# Shaping a nanobody against a Nocardia ANTAR domain protein

A histidine on a target helix sits at the heart of this site, hydrogen-bonded to the starting nanobody and flanked by leucine, methionine and tyrosine. It belongs to an ANTAR domain-containing protein from Nocardia.

Target: MTIYANSRSMTSSVTVEWAWRAARSEPAWRLSWLPHHLTREQARAGMELAELLGRTDSVADNQEQARADALAGALGLTVQAALSVLHQRMYDRHPRD

Starting nanobody: QVQLQESGGGLVQAGGSLRLSCAASGSGFSSYAIGWYRQAPGKQRELVAVIKNQWTYYADSVKGRFTISRDNAKNTVYLQMDSLRPEDTAVYYCNAALLDRSGAEYWGQGTQVTVSS

All structures and outcomes here are computed, not measured. Numbering runs sequentially along each chain rather than following an antibody scheme. Each variant mutates the template, the best nanobody so far.

## CDR3 and the His87 helix

Problem: The nanobody's Gly103, in CDR3, only grazes target Met90. What does G103A do?

Solution: The variant is a better predicted binder and becomes the template. Ala103 rests against Met90, so the added methyl probably supplies nonpolar contact and may also steady the loop.

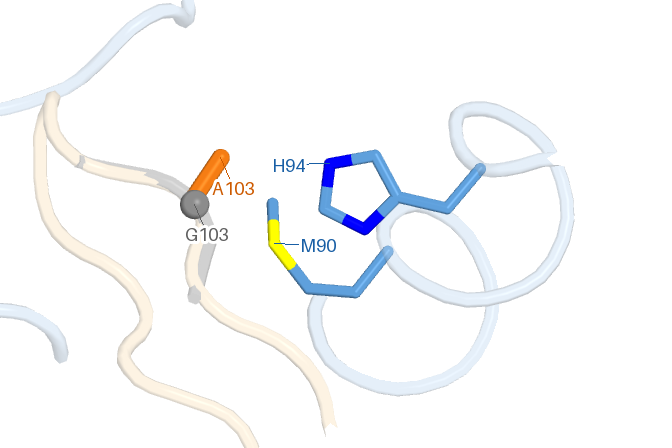
G103A beside target Met90 and His94, with the old side chain gray, the new one orange and target residues blue. These views use one predicted model apiece and draw its polar contacts as dashes; the text goes by what most predictions agree on, which may be fewer bonds.

Problem: CDR3's Leu99 lies against target Leu53, Leu86 and Met90. How does L99Y fare?

Solution: It is expected to help and is carried forward. Tyr99 meets target Leu53, Gly54, Leu83, His87 and Met90 and hydrogen-bonds to His87. A ring with a polar tip seems to suit this mixed surface, although nanobody Ala33 and Tyr37 lose their own bonds to His87.

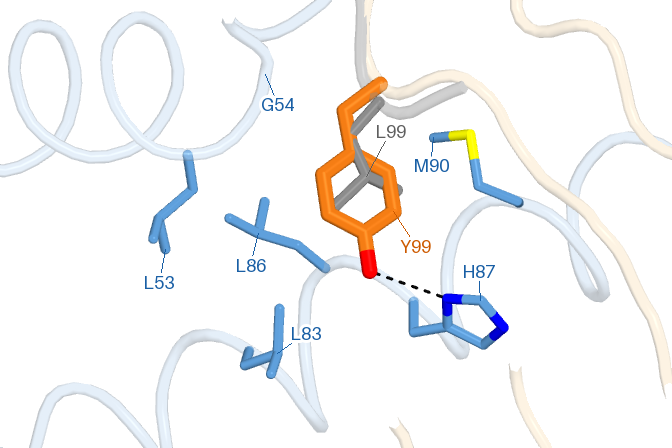
L99Y among target Leu53, Leu83, Leu86, His87 and Met90.

Problem: In CDR3, Leu98 brushes target Met90 and Ala104 has no lasting contact. What comes of L98R/A104E?

Solution: Predicted binding is about the same, so the template stays. Arg98 reaches target Thr56 and Glu104 skims Met90 and His94, but nanobody Ser31 loses its bond to Thr56. Gains and losses may cancel.

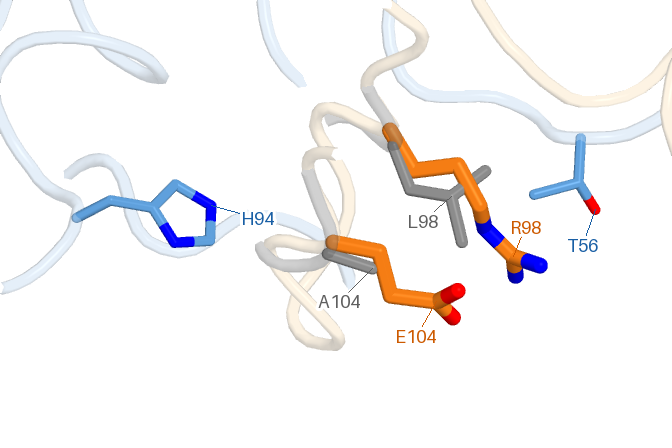
L98R/A104E with target Thr56 and His94.

## CDR2 and CDR1 along the Thr56–Ala60 loop

Problem: CDR2's Gln54 touches target Ala60 and Gln65. What does Q54R change?

Solution: The variant is about level by the score and is not kept. Arg54 hydrogen-bonds to Ala60's backbone and still touches Gln65. The cost of ordering a long, flexible side chain may offset the bond.

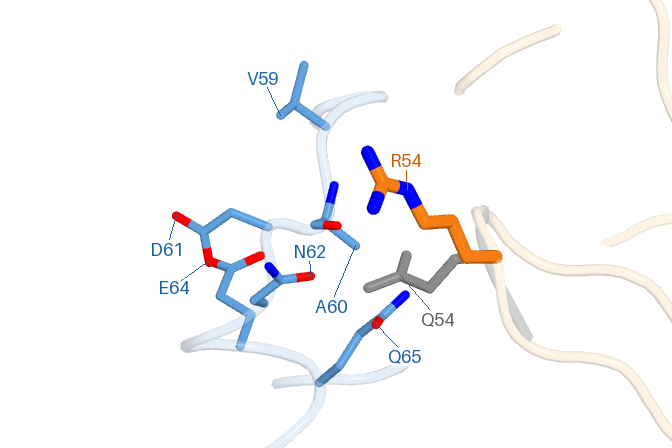
Q54R near target Ala60 and Gln65.

Problem: What if Gln54, beside target Ala60 and Gln65, changes along with CDR2's Tyr58, which has no steady contact, in Q54R/Y58L?

Solution: Little difference is predicted, and the template stands. Arg54 bonds to target Asn62, Gln65 and Ala60's backbone, while Leu58 stays out of the interface. These bonds may merely replace bonds to water.

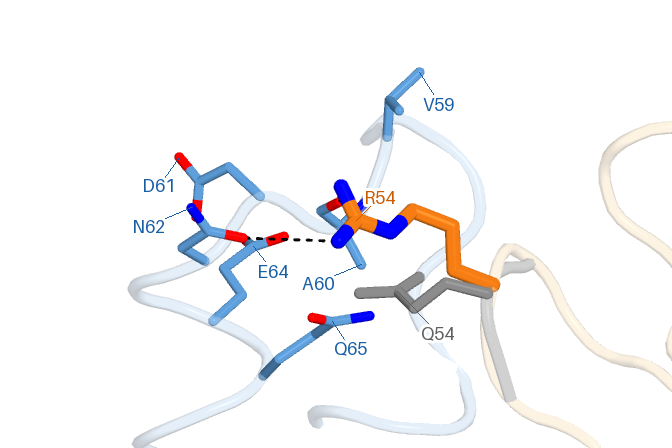
Q54R, from Q54R/Y58L, near target Ala60, Asn62 and Gln65.

Problem: CDR1's Ser31 touches target Thr56 and hydrogen-bonds to its backbone. How does S31R compare?

Solution: It is expected neither to help nor to hurt, and is set aside. Arg31 keeps the contact without the bond, suggesting that the bond contributes little.

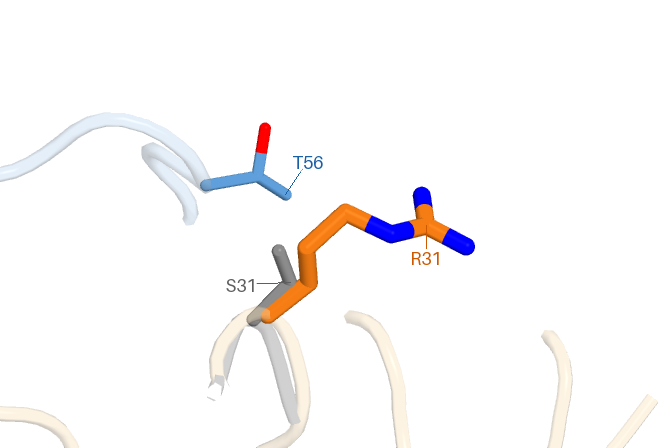
S31R beside target Thr56.

Problem: What about S31H, replacing the same serine bonded to target Thr56?

Solution: This is a comparable predicted binder, so serine remains. His31 leans on Thr56 without bonding, and its ring apparently adds little.

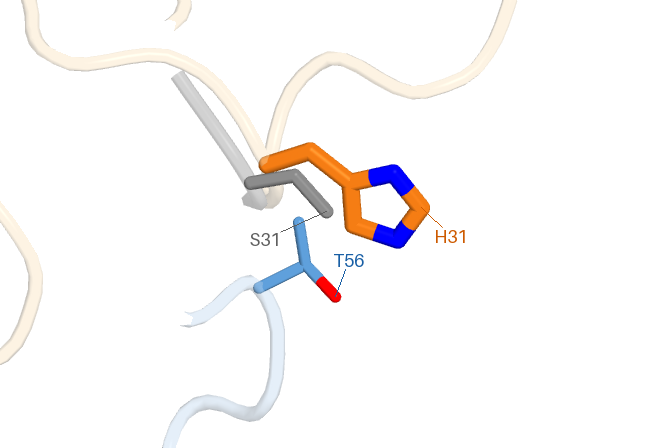
S31H beside target Thr56.

## CDR3 between the helices and the Ser12–Val16 segment

Problem: Nanobody Tyr99 bonds to target His87 amid Leu53, Gly54, Leu83 and Met90. What follows from Y99S?

Solution: The variant is a far poorer predicted binder and is dropped. Ser99 meets only target Gly54, partly through a backbone bond, and nanobody Asn95 loses its bond to His87. Serine is probably too small to fill the ring's space.

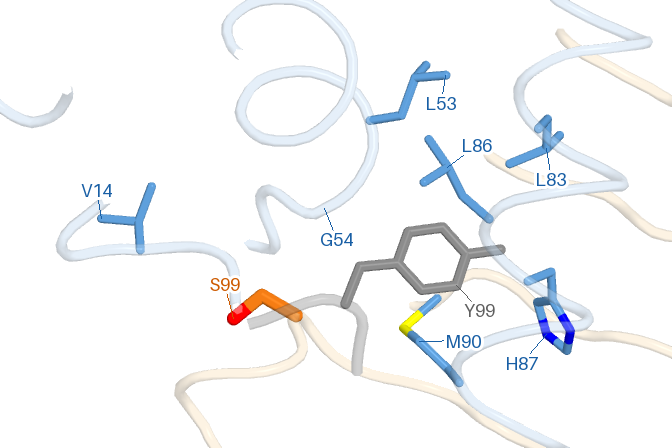
Y99S among target Leu53, Gly54, Leu83, His87 and Met90.

Problem: CDR3's Arg101 runs along target Ser12 to Thr15, bonding to their backbone, while Glu105 touches target Met90 and bonds to Tyr91's backbone. What does R101S/E105V do?

Solution: By the score it changes little, and the template is retained. Ser101 preserves a backbone-to-backbone bond with target Val14 and touches Thr15, while Val105 meets Met90 and His94. Backbone pairing and nonpolar contact may make up for the lost bonds.

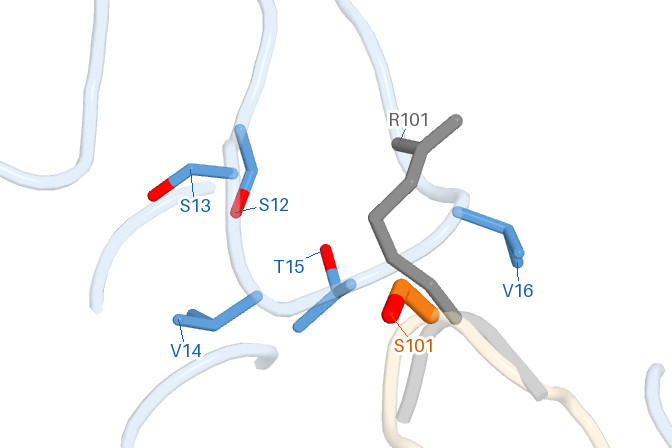
R101S along target Ser12 to Val16.

Problem: How does Y99E fare, replacing the CDR3 ring that spans target Leu53, Leu83, His87 and Met90?

Solution: It is expected to hurt greatly and is discarded. The nanobody cannot be placed reliably, so no new contacts can be described. Burying a charge among nonpolar residues is a plausible cause.

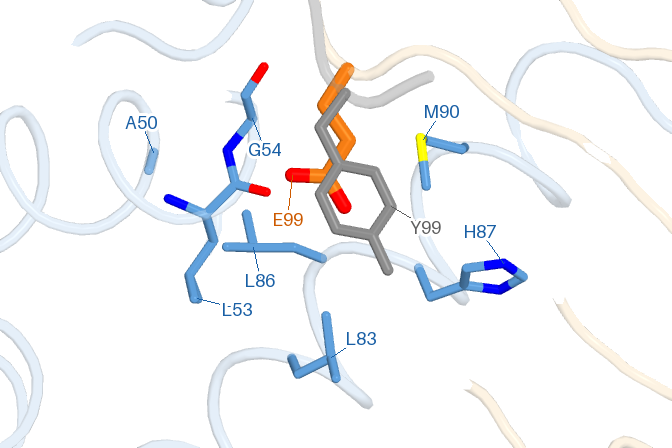
Y99E with target Leu53, Leu83, His87 and Met90.

Problem: In the template, Ser31 bonds to target Thr56, and Ala103's backbone bonds to target His94. What is the effect of S31P/A103R?

Solution: Predicted binding holds roughly steady, and neither mutation is kept. Pro31 touches Thr56, while Arg103 reaches target Val16, Met90 and Arg93. Repulsion between the arginines may offset the added contact.

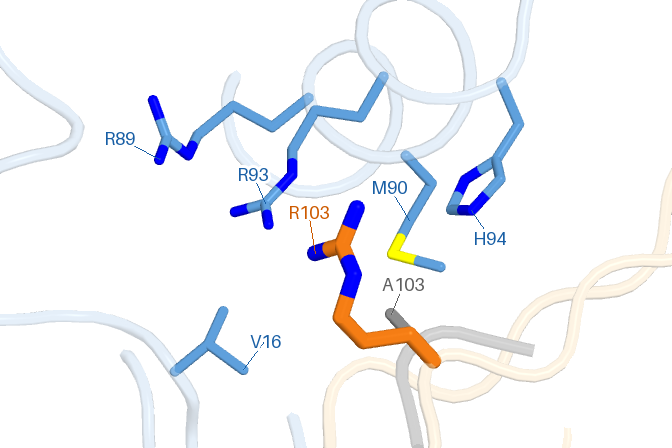
A103R near target Val16, Met90, Arg93 and His94.

Problem: CDR3's Ala103 bonds through its backbone to target His94, and Glu105 meets target Met90 and Tyr91. What does A103N/E105W bring?

Solution: Superior by the score, this variant becomes the template. Asn103 keeps the backbone bond, touches Met90 and hydrogen-bonds to target Arg93. Trp105 spreads across His87, Met90, Tyr91 and His94. A neutral partner for Arg93 and a broad ring on the helix both look useful, but neither can be credited alone.

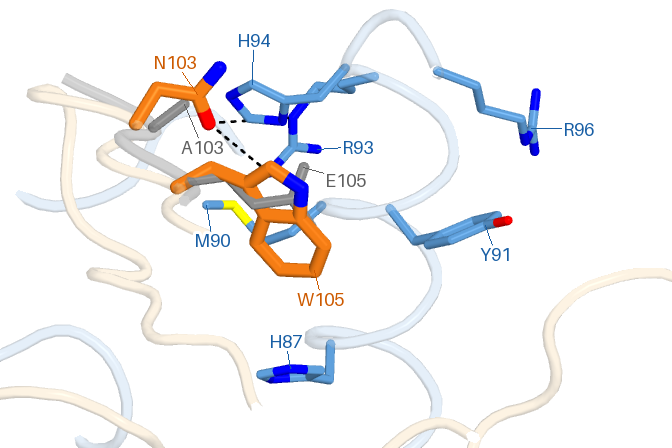
A103N/E105W against target His87, Met90, Tyr91, Arg93 and His94.

## Around His87 and out to the rim

Problem: CDR1's Gly35 makes only glancing contact with target His87. What happens with G35N?

Solution: The result is a much poorer predicted binder, so glycine stays. Asn35 presses on His87, and nanobody Tyr37 gains a bond to that histidine while Asn95 loses one. Framework contacts with target Ser84 and Tyr91 also disappear. The added side chain probably crowds the helix.

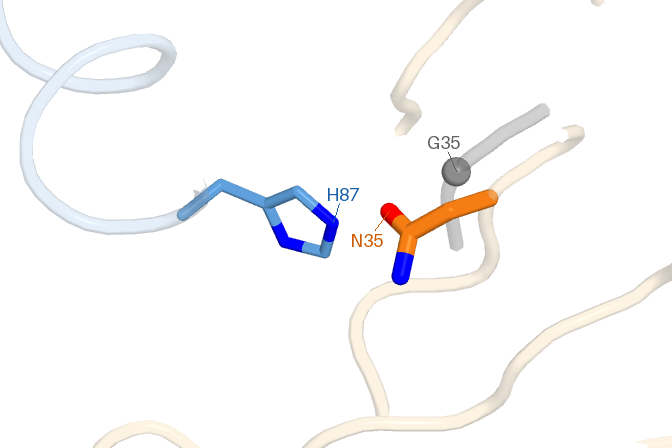
G35N beside target His87.

Problem: Nanobody Tyr99 lies against target Leu53, Leu83 and Met90 and bonds to His87. What does Y99F, which removes its hydroxyl, do?

Solution: It is inferior by the score and is not adopted. Phe99 keeps the ring's contacts and adds target Leu86, but lacks the bond to His87. That points to a real role for the hydroxyl, which a regained bond from nanobody Tyr37 apparently cannot fill.

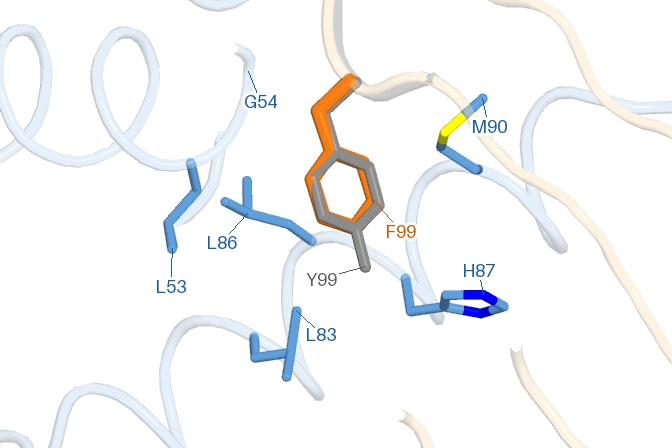
Y99F among target Leu53, Leu83, Leu86, His87 and Met90.

Problem: CDR1's Ser31 still bonds to target Thr56. How does S31I compare?

Solution: The prediction hardly moves, and the template is unchanged. Ile31 touches Thr56 without the bond, again suggesting a tolerant position.

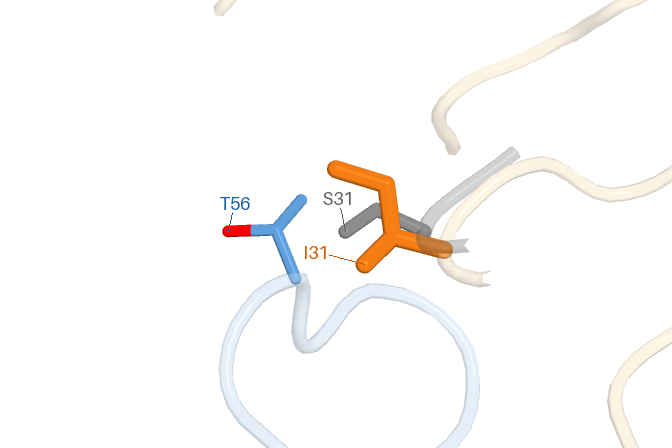
S31I beside target Thr56.

Problem: CDR2's Trp55 nestles among target Leu52, Leu53, Ala60, Gln65, Ala68 and Val79, while CDR3's Arg101 follows target Ser12 to Val16. What comes of W55I/R101H?

Solution: The variant is a similar predicted binder and is not carried forward. Ile55 meets target Val79, Gln80 and Leu83, perhaps trading one largely nonpolar patch for another. His101 keeps most of arginine's contacts, though not the backbone bond with Val14.

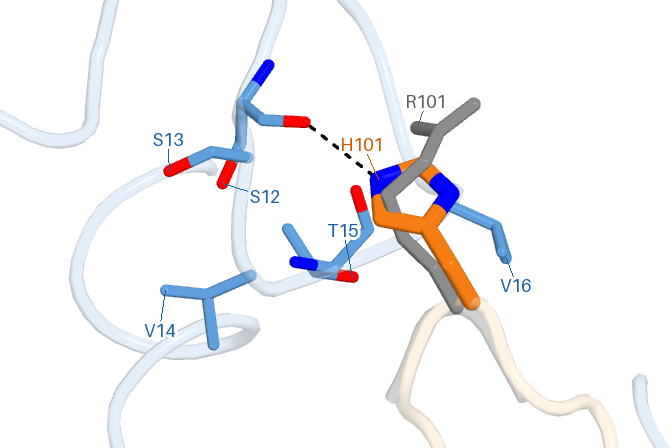
R101H along target Ser12 to Val16.

Problem: CDR3's Tyr99 and Trp105 both touch target His87 and Met90, the former also reaching Leu53 and Leu83, the latter Tyr91 and His94. What does Y99L/W105V do?

Solution: The pair is expected to hurt and is left out. Leu99 touches only target Leu86, and Val105 only Met90 and His94. Reduced coverage of the helix is the likely cause, though each mutation's share is unknown.

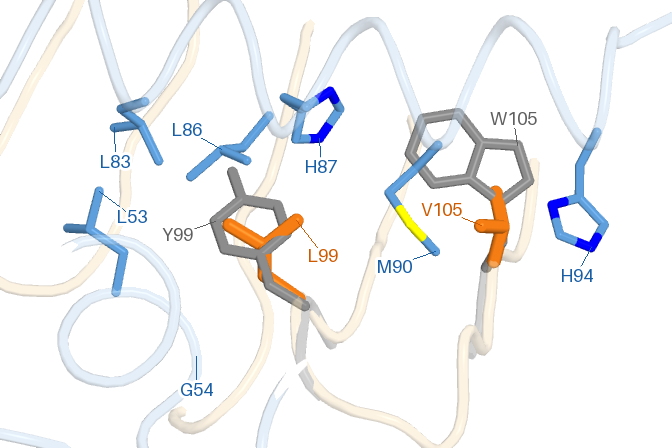
Y99L/W105V with target Leu53, Leu83, Leu86, His87, Met90 and His94.

## The whole interface

The best design carries L99Y/G103N/E105W. It is a far better predicted binder than the start, with a confidently modelled interface.

Final nanobody: QVQLQESGGGLVQAGGSLRLSCAASGSGFSSYAIGWYRQAPGKQRELVAVIKNQWTYYADSVKGRFTISRDNAKNTVYLQMDSLRPEDTAVYYCNAALYDRSNAWYWGQGTQVTVSS

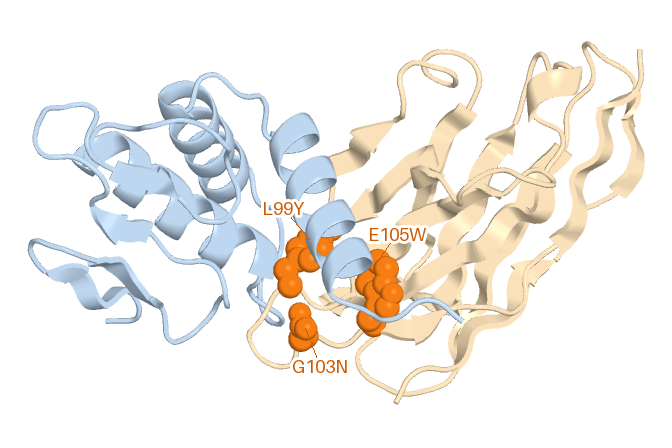
The final complex, with the target pale blue, the nanobody pale orange and the L99Y/G103N/E105W side chains as orange spheres.

The predictions favor a nanobody that covers the target helix around His87 and Met90 without crowding it. Tyrosine is the clearest preference, at nanobody position 99, offering a ring for the nonpolar surface and a hydroxyl for His87. Neutral, polar Asn103 and aromatic Trp105 are favored as a pair, and position 35 appears to need glycine's lack of bulk.

Nanobody positions 31 and 54 tolerate the mutations tried, as do 55 and 101 within paired mutations, and extra hydrogen bonds at the rim bring no predicted gain. The changes to avoid are a small, acidic or purely nonpolar side chain at 99 and added bulk at 35.